User: The target is adenylate kinase from Chloroflexota: MNIILLGPPGAGKGTQAEYISKKFDLNKVSTGDLFRENIKNNSPLGQKANEFVNSGKLVPDQIVTDMINNWLISNTDNWLLDGFPRTINQAKSLNQILKSCNQILNSVLLISVPNNMLVDRLLERQKIEKRSDDNMETIQVRINTYEEETKPLITYYQQENILSEIDGSQSISNVSISIEKELANIKKKINN
The starting design is an 86-residue minibinder: MSEEEKERIRRKGKEGLERIKKVYRENGLSEEVIRAKSTIFRSIVKELVEGKITPEEALDRAIDSMEGLPYPFNLPFVLEVYKLLQ

Co-folded model of the target and the binder:
Amino acid sequence: MNIILLGPPGAGKGTQAEYISKKFDLNKVSTGDLFRENIKNNSPLGQKANEFVNSGKLVPDQIVTDMINNWLISNTDNWLLDGFPRTINQAKSLNQILKSCNQILNSVLLISVPNNMLVDRLLERQKIEKRSDDNMETIQVRINTYEEETKPLITYYQQENILSEIDGSQSISNVSISIEKELANIKKKINN
Amino acid sequence: MSEEEKERIRRKGKEGLERIKKVYRENGLSEEVIRAKSTIFRSIVKELVEGKITPEEALDRAIDSMEGLPYPFNLPFVLEVYKLLQ
């Protein structure tokens, strides 16, 4: 069972990704994990990324896409992608990778939270955890970037009839229960 | 951490932030987004120097901040944080 997890900043994706990967025995990977690994190990892709930064250039999106491809070659089933794709171009690139590896994306889980609730959650995190990156300016930038680049993926995956929407306004445990029910239904569809 | 090590991290932090800001401006990122990312970067440097976060936590914070920025811009940020830990 191969799953993508989508949701805006503050939706609780990381907490749910850890839970469902253990519950369903899925190999969880995030772009952050791949980047950390490639940098720490000084891989060819990590070296290329560093060369672009040292030259005062952006790191091409292809570097991230290649890290995903390398991971998928070695992880052919039962995976959870978190934080990729984030754009339509990345979704199209992933579709090409999966075709080339003879793999199927079974579902995209969207954790839906109203924007006002996201702002409240991130501001409350700032009060409790004293994270200076949870101020109104940084919160608004993160939400706007999600709406511009990532939210269009909702329509993209709806048109492919693989999007499942989860009510992320619930408690952490109730969100987990909703995801478990949805993944059980997806697993039945795979087996039929 | 010694005062000499704290000052080295602050200096490397200022240099790294200027490299990031230059890359972002030259590639058309808005000043609003550059300012937001600068605030996050300075926060990581400050908390690292103050001993409020470990080197691993600083990298985790940098990776977490990628959630609100396009991928071509995320990796320079994380790389510059990683350089502070060298």
Where do they meet?

Reply: The binder's fourth helix lies across a largely hydrophobic target patch that includes F35, I39, V53, L58 and V59. Its third helix faces target R36 and R131, its second runs along target T138 and V141, and its first touches target G56 and L58. All structures and outcomes here come from a model's predictions, with nothing measured in a lab. Each step is compared with the baseline, the best design so far.

User: What do the binder replacements A36→Y and I63→W do together?

Reply: They give a predicted loss. In helix 2, tyrosine keeps alanine's contacts with target T138 and V141 and reaches R142, but neighbouring binder residues lose packing. In helix 3, tryptophan keeps target G32 and trades R36 for F35. Crowding is plausible, though neither replacement can be blamed alone.

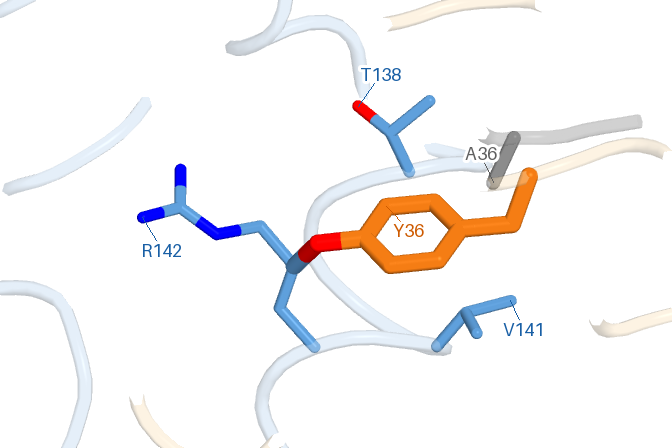
Binder A36→Y, with the old side chain gray, the new one orange, and target T138, V141 and R142 blue. Each close-up shows one of several predicted models, with close polar atoms joined by dashes; the text goes by what most predictions agree on, which may be fewer bonds.

User: How about S43→Y with L79→D?

Reply: The pair is expected to hurt. Binder S43 hydrogen-bonds to target S132, while binder L79 nestles among target F35, I39, A49 and V53. The model cannot place the variant reliably, so a penalty for burying aspartate in that greasy patch is only an inference.

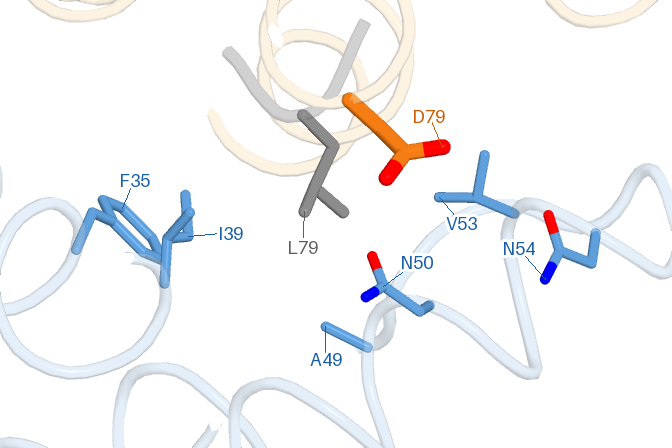
Binder L79→D with target F35, I39, A49 and V53.

User: And D64→E, in helix 3?

Reply: The prediction is about level, so the baseline stays. Aspartate forms a salt bridge with target R131, and the longer glutamate reaches target R125 too. The negative charge is preserved, but the added bridge brings no evident advantage.

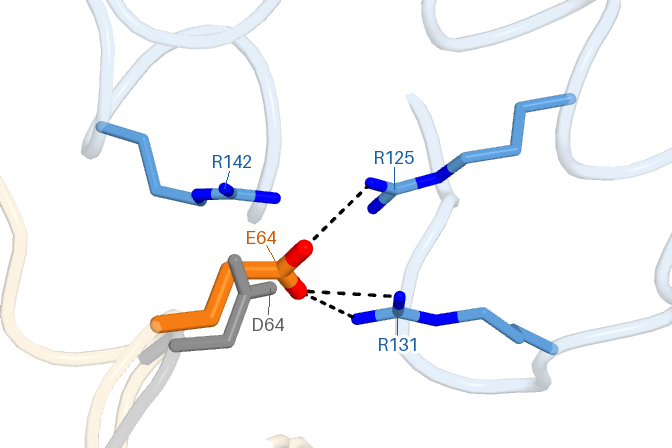
Binder D64→E near target R125, R131 and R142.

User: What does I63→L do?

Reply: It makes little predicted difference and is not kept. Isoleucine touches target G32 and R36, whereas leucine touches only G32. A hydrophobic side chain of the same size seems to be tolerated.

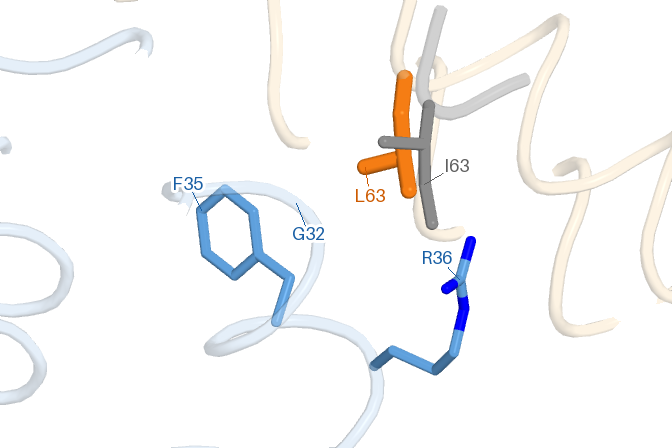
Binder I63→L beside target G32, F35 and R36.

User: What about N27→M, in helix 1?

Reply: This design is less likely to bind, by the model. Both side chains rest against target L58. Elsewhere, helix 1 gains contacts, while helix 2 loses packing against target E137 and V141 and binder G68 loses its backbone hydrogen bond to target T145. The local contact does not explain the result.

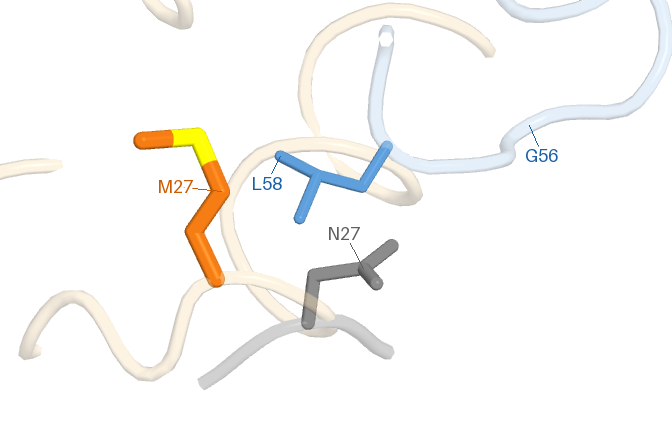
Binder N27→M with target G56 and L58.

User: How does A36→R fare?

Reply: It brings a large predicted loss. Alanine fits against target T138 and V141, and with arginine the model finds no dependable arrangement of the complex. Together with the tyrosine step, this suggests that the position suits a small side chain.

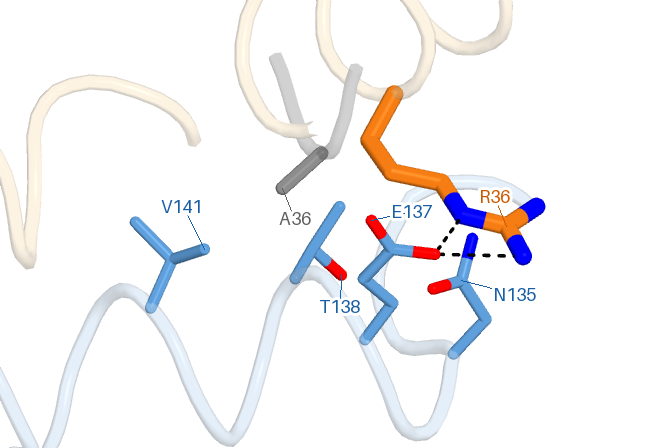
Binder A36→R near target N135, E137, T138 and V141.

User: What comes of R61→W with Y71→T?

Reply: The outlook is about unchanged, and neither is kept. Tryptophan still touches target R131, removing a close pairing of positive charges but also a salt bridge to target D133. At the start of helix 4, tyrosine hydrogen-bonds to target T31, R86 and the G83 backbone, whereas threonine only grazes its surroundings. Those bonds may be dispensable, or the replacements may offset each other.

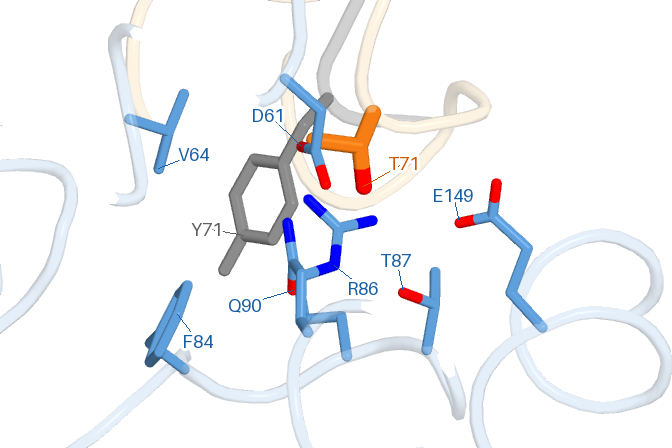
Binder Y71→T among target D61, R86, Q90 and E149.

User: And Y82→W, further along helix 4?

Reply: That is a predicted gain, and it becomes the baseline. Tyrosine touches target I39, while tryptophan spans both I39 and K40. Binder L59 also comes against that lysine. The larger ring probably covers more nonpolar surface, including the lysine's hydrocarbon stem.

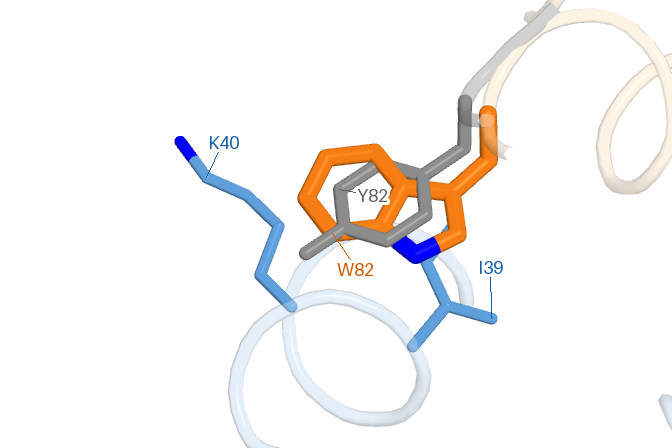
Binder Y82→W beside target I39 and K40.

User: What happens with D64→L?

Reply: The model predicts a loss. In this baseline, aspartate forms salt bridges with target R125, R131 and R142, whereas leucine merely leans on R131. Since glutamate is tolerated here, negative charge appears to be what this arginine cluster favors.

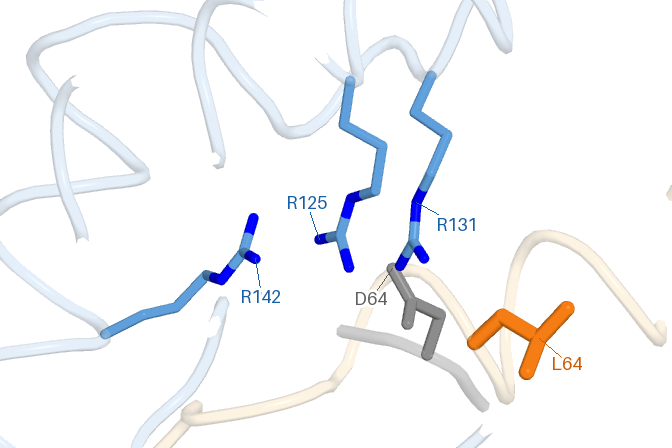
Binder D64→L with target R125, R131 and R142.

User: How about P76→Y, in helix 4?

Reply: It is expected to help greatly, and it joins W82 in the baseline. Proline here touches only target V53, while tyrosine extends across V53 and the target loop of G56, K57 and L58. The broad ring probably supplies missing packing. Removing proline may also suit the helix, though this step cannot separate the two effects.

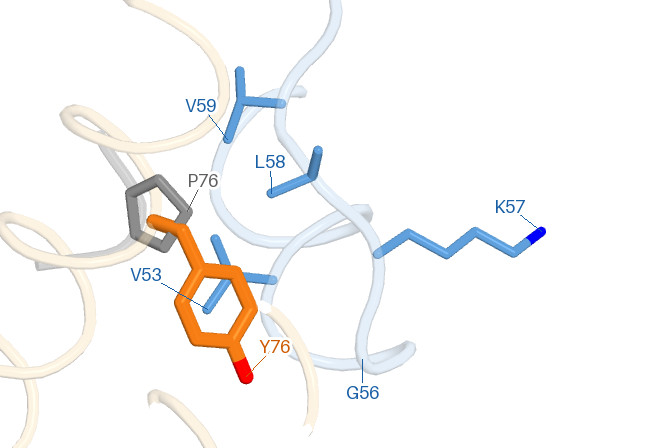
Binder P76→Y near target V53, G56, K57 and L58.

User: What does V23→N do, in helix 1?

Reply: By the model, binding becomes less likely. Valine sits against target G56 and L58. Asparagine exchanges that packing for a hydrogen bond to the G56 backbone, which apparently does not repay the lost hydrophobic contact.

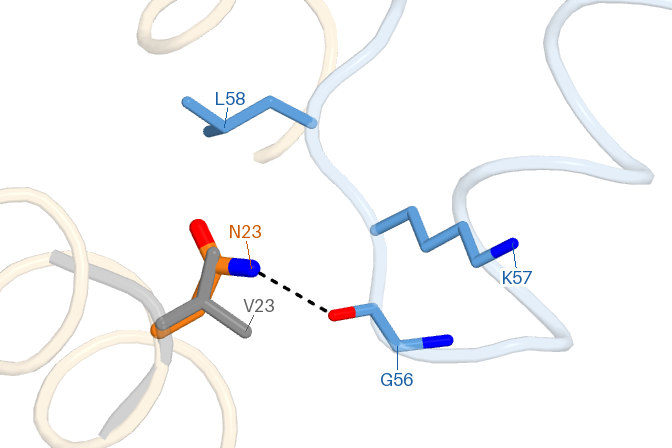
Binder V23→N with target G56, K57 and L58.

User: And V23→E?

Reply: This is also a predicted loss. Glutamate hardly reaches target G56 and L58, and binder Y76 loses its contact with that glycine. Both polar replacements point to a preference for valine's nonpolar surface.

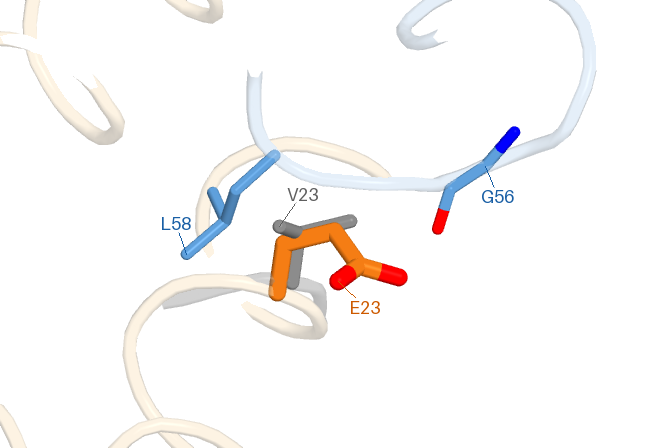
Binder V23→E beside target G56 and L58.

User: What about E32→R together with L75→K?

Reply: The combination is expected to hurt. Binder position 32, in helix 2, shifts from target V141 to Q140. In helix 4, lysine keeps leucine's contacts with target F35, V59 and V64, but binder Y71 loses its hold on target T31 and V64. Placing a charge among hydrophobic residues is a likely cost, though it is not isolated here.

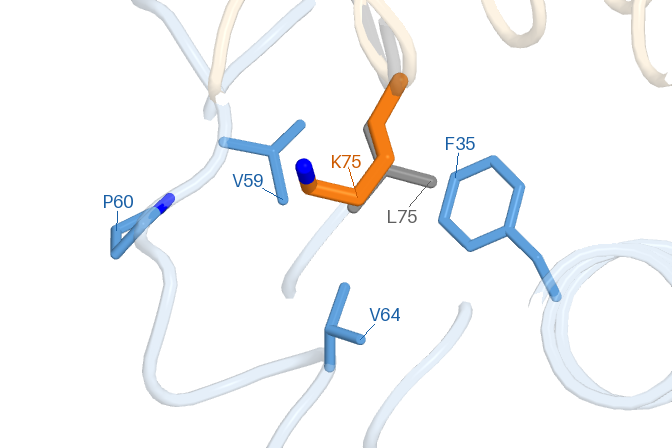
Binder L75→K among target F35, V59, P60 and V64.

User: How does P70→Q fare?

Reply: It is roughly neutral in the prediction, so proline stays. Both residues only brush target E149 from the loop before helix 4, which suggests that this side chain contributes little to the interface.

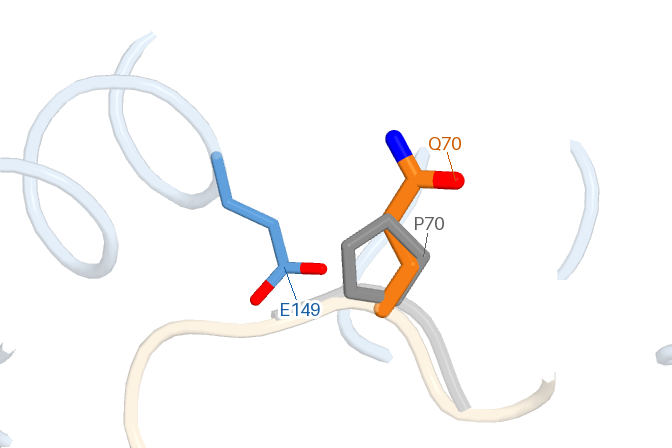
Binder P70→Q near target E149.

User: What do E47→D and M66→L do together?

Reply: Neither a gain nor a loss is predicted, and the baseline holds. In helix 2, aspartate keeps a hydrogen bond to target S132 but loses glutamate's bond to its backbone. In helix 3, leucine retains methionine's backbone hydrogen bond to target R86 and adds contact with target F35. Salt bridges to target D133 and R125 disappear elsewhere, so small effects may cancel.

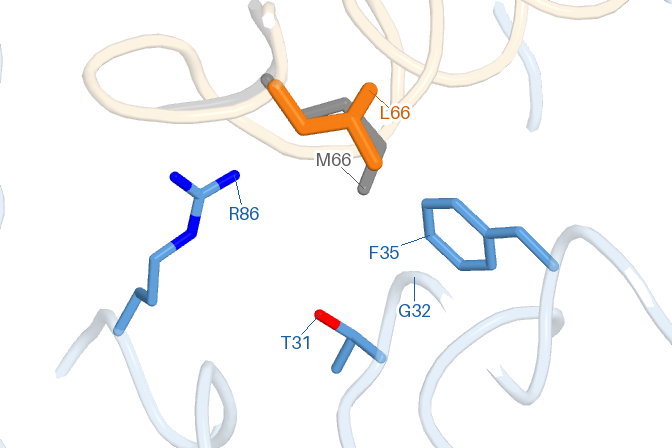
Binder M66→L with target T31, G32, F35 and R86.

User: And S43→H, in helix 2?

Reply: The model sees about the same prospect of binding, so serine remains. Histidine still touches and hydrogen-bonds to target S132, but gives up serine's contact with target D133. Either polar side chain seems able to serve.

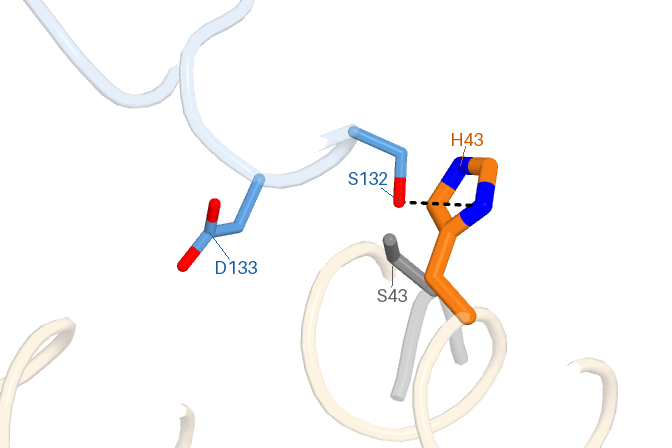
Binder S43→H beside target S132 and D133.

User: What happens with Y71→P and Y76→L?

Reply: Together they bring a predicted loss. Proline stays against target V64, R86 and Q90 but lacks tyrosine's hydrogen bonds. Leucine reaches only target V53, giving up G56, K57 and L58. That retreat fits the earlier predicted benefit of tyrosine at 76, although either replacement could contribute.

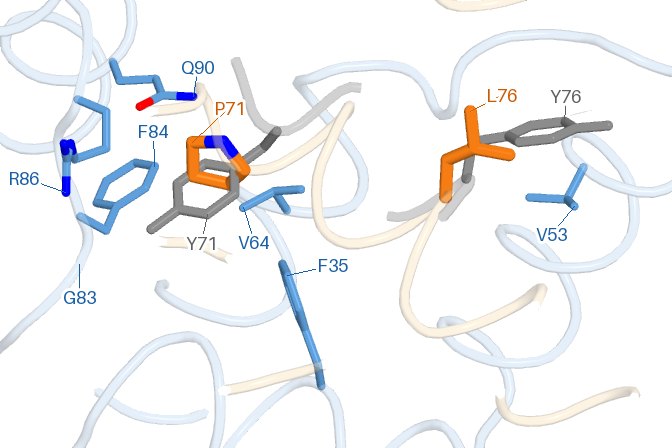
Binder Y71→P and Y76→L with target V53, V64, R86 and Q90.

User: How about L59→F with Y71→D?

Reply: This design is more likely to bind, by the model, and both replacements enter the baseline. In helix 3, leucine touches only target K40, while phenylalanine covers R36, I39 and K40. Aspartate trades tyrosine's hydrogen-bond network for a salt bridge to target R86 and a hydrogen bond to target Q90, despite lying near the negative target D61. Broader packing, the new charge pair or both could be responsible.

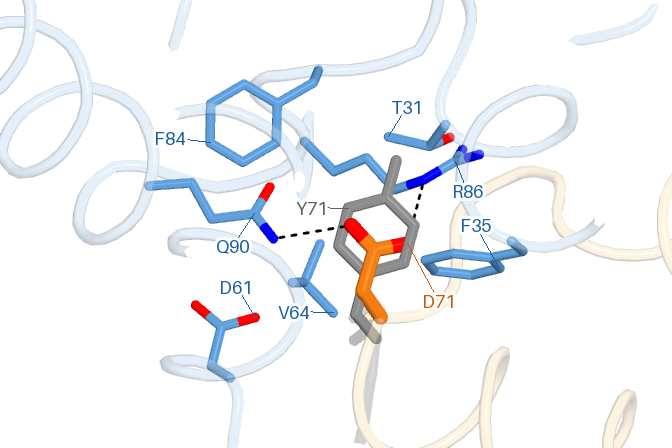
Binder Y71→D among target F35, D61, V64, R86 and Q90.

User: Which design comes out best overall?

Reply: The one carrying L59→F, Y71→D, P76→Y and Y82→W, a large predicted gain over the start, with a confidently modelled interface. Its sequence is: MSEEEKERIRRKGKEGLERIKKVYRENGLSEEVIRAKSTIFRSIVKELVEGKITPEEAFDRAIDSMEGLPDPFNLYFVLEVWKLLQ

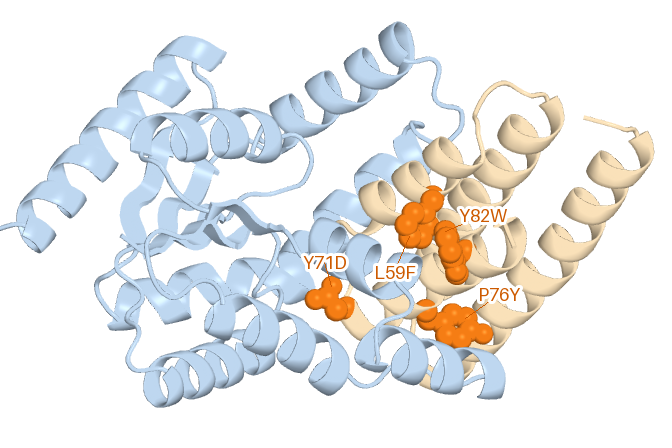
The whole final complex, with the target pale blue, the binder pale orange and the side chains that differ from the start as orange spheres.

User: What does this target want from a binder?

Reply: The predictions favor broad aromatic side chains on helix 4. The clearest cases are binder Y76, over target V53, K57 and L58, and binder W82, over target I39 and K40. Binder F59 beside that tryptophan and binder D71 facing target R86 are supported only as a pair.

They also favor an acidic residue at binder position 64 for the target's arginine cluster, a small one at 36 against target T138 and V141, and a nonpolar one at 23 beside target L58. Asparagine is preferred to methionine at binder position 27, for unclear reasons. Binder positions 43, 63 and 70 tolerate some change without benefit.

The predictions argue against bulk at binder position 36, polar residues at 23 and losing the charge at 64. Charges at binder positions 75 and 79 also look unfavorable, though that evidence comes from paired replacements, so leucine remains the better-supported choice against the hydrophobic patch around target F35.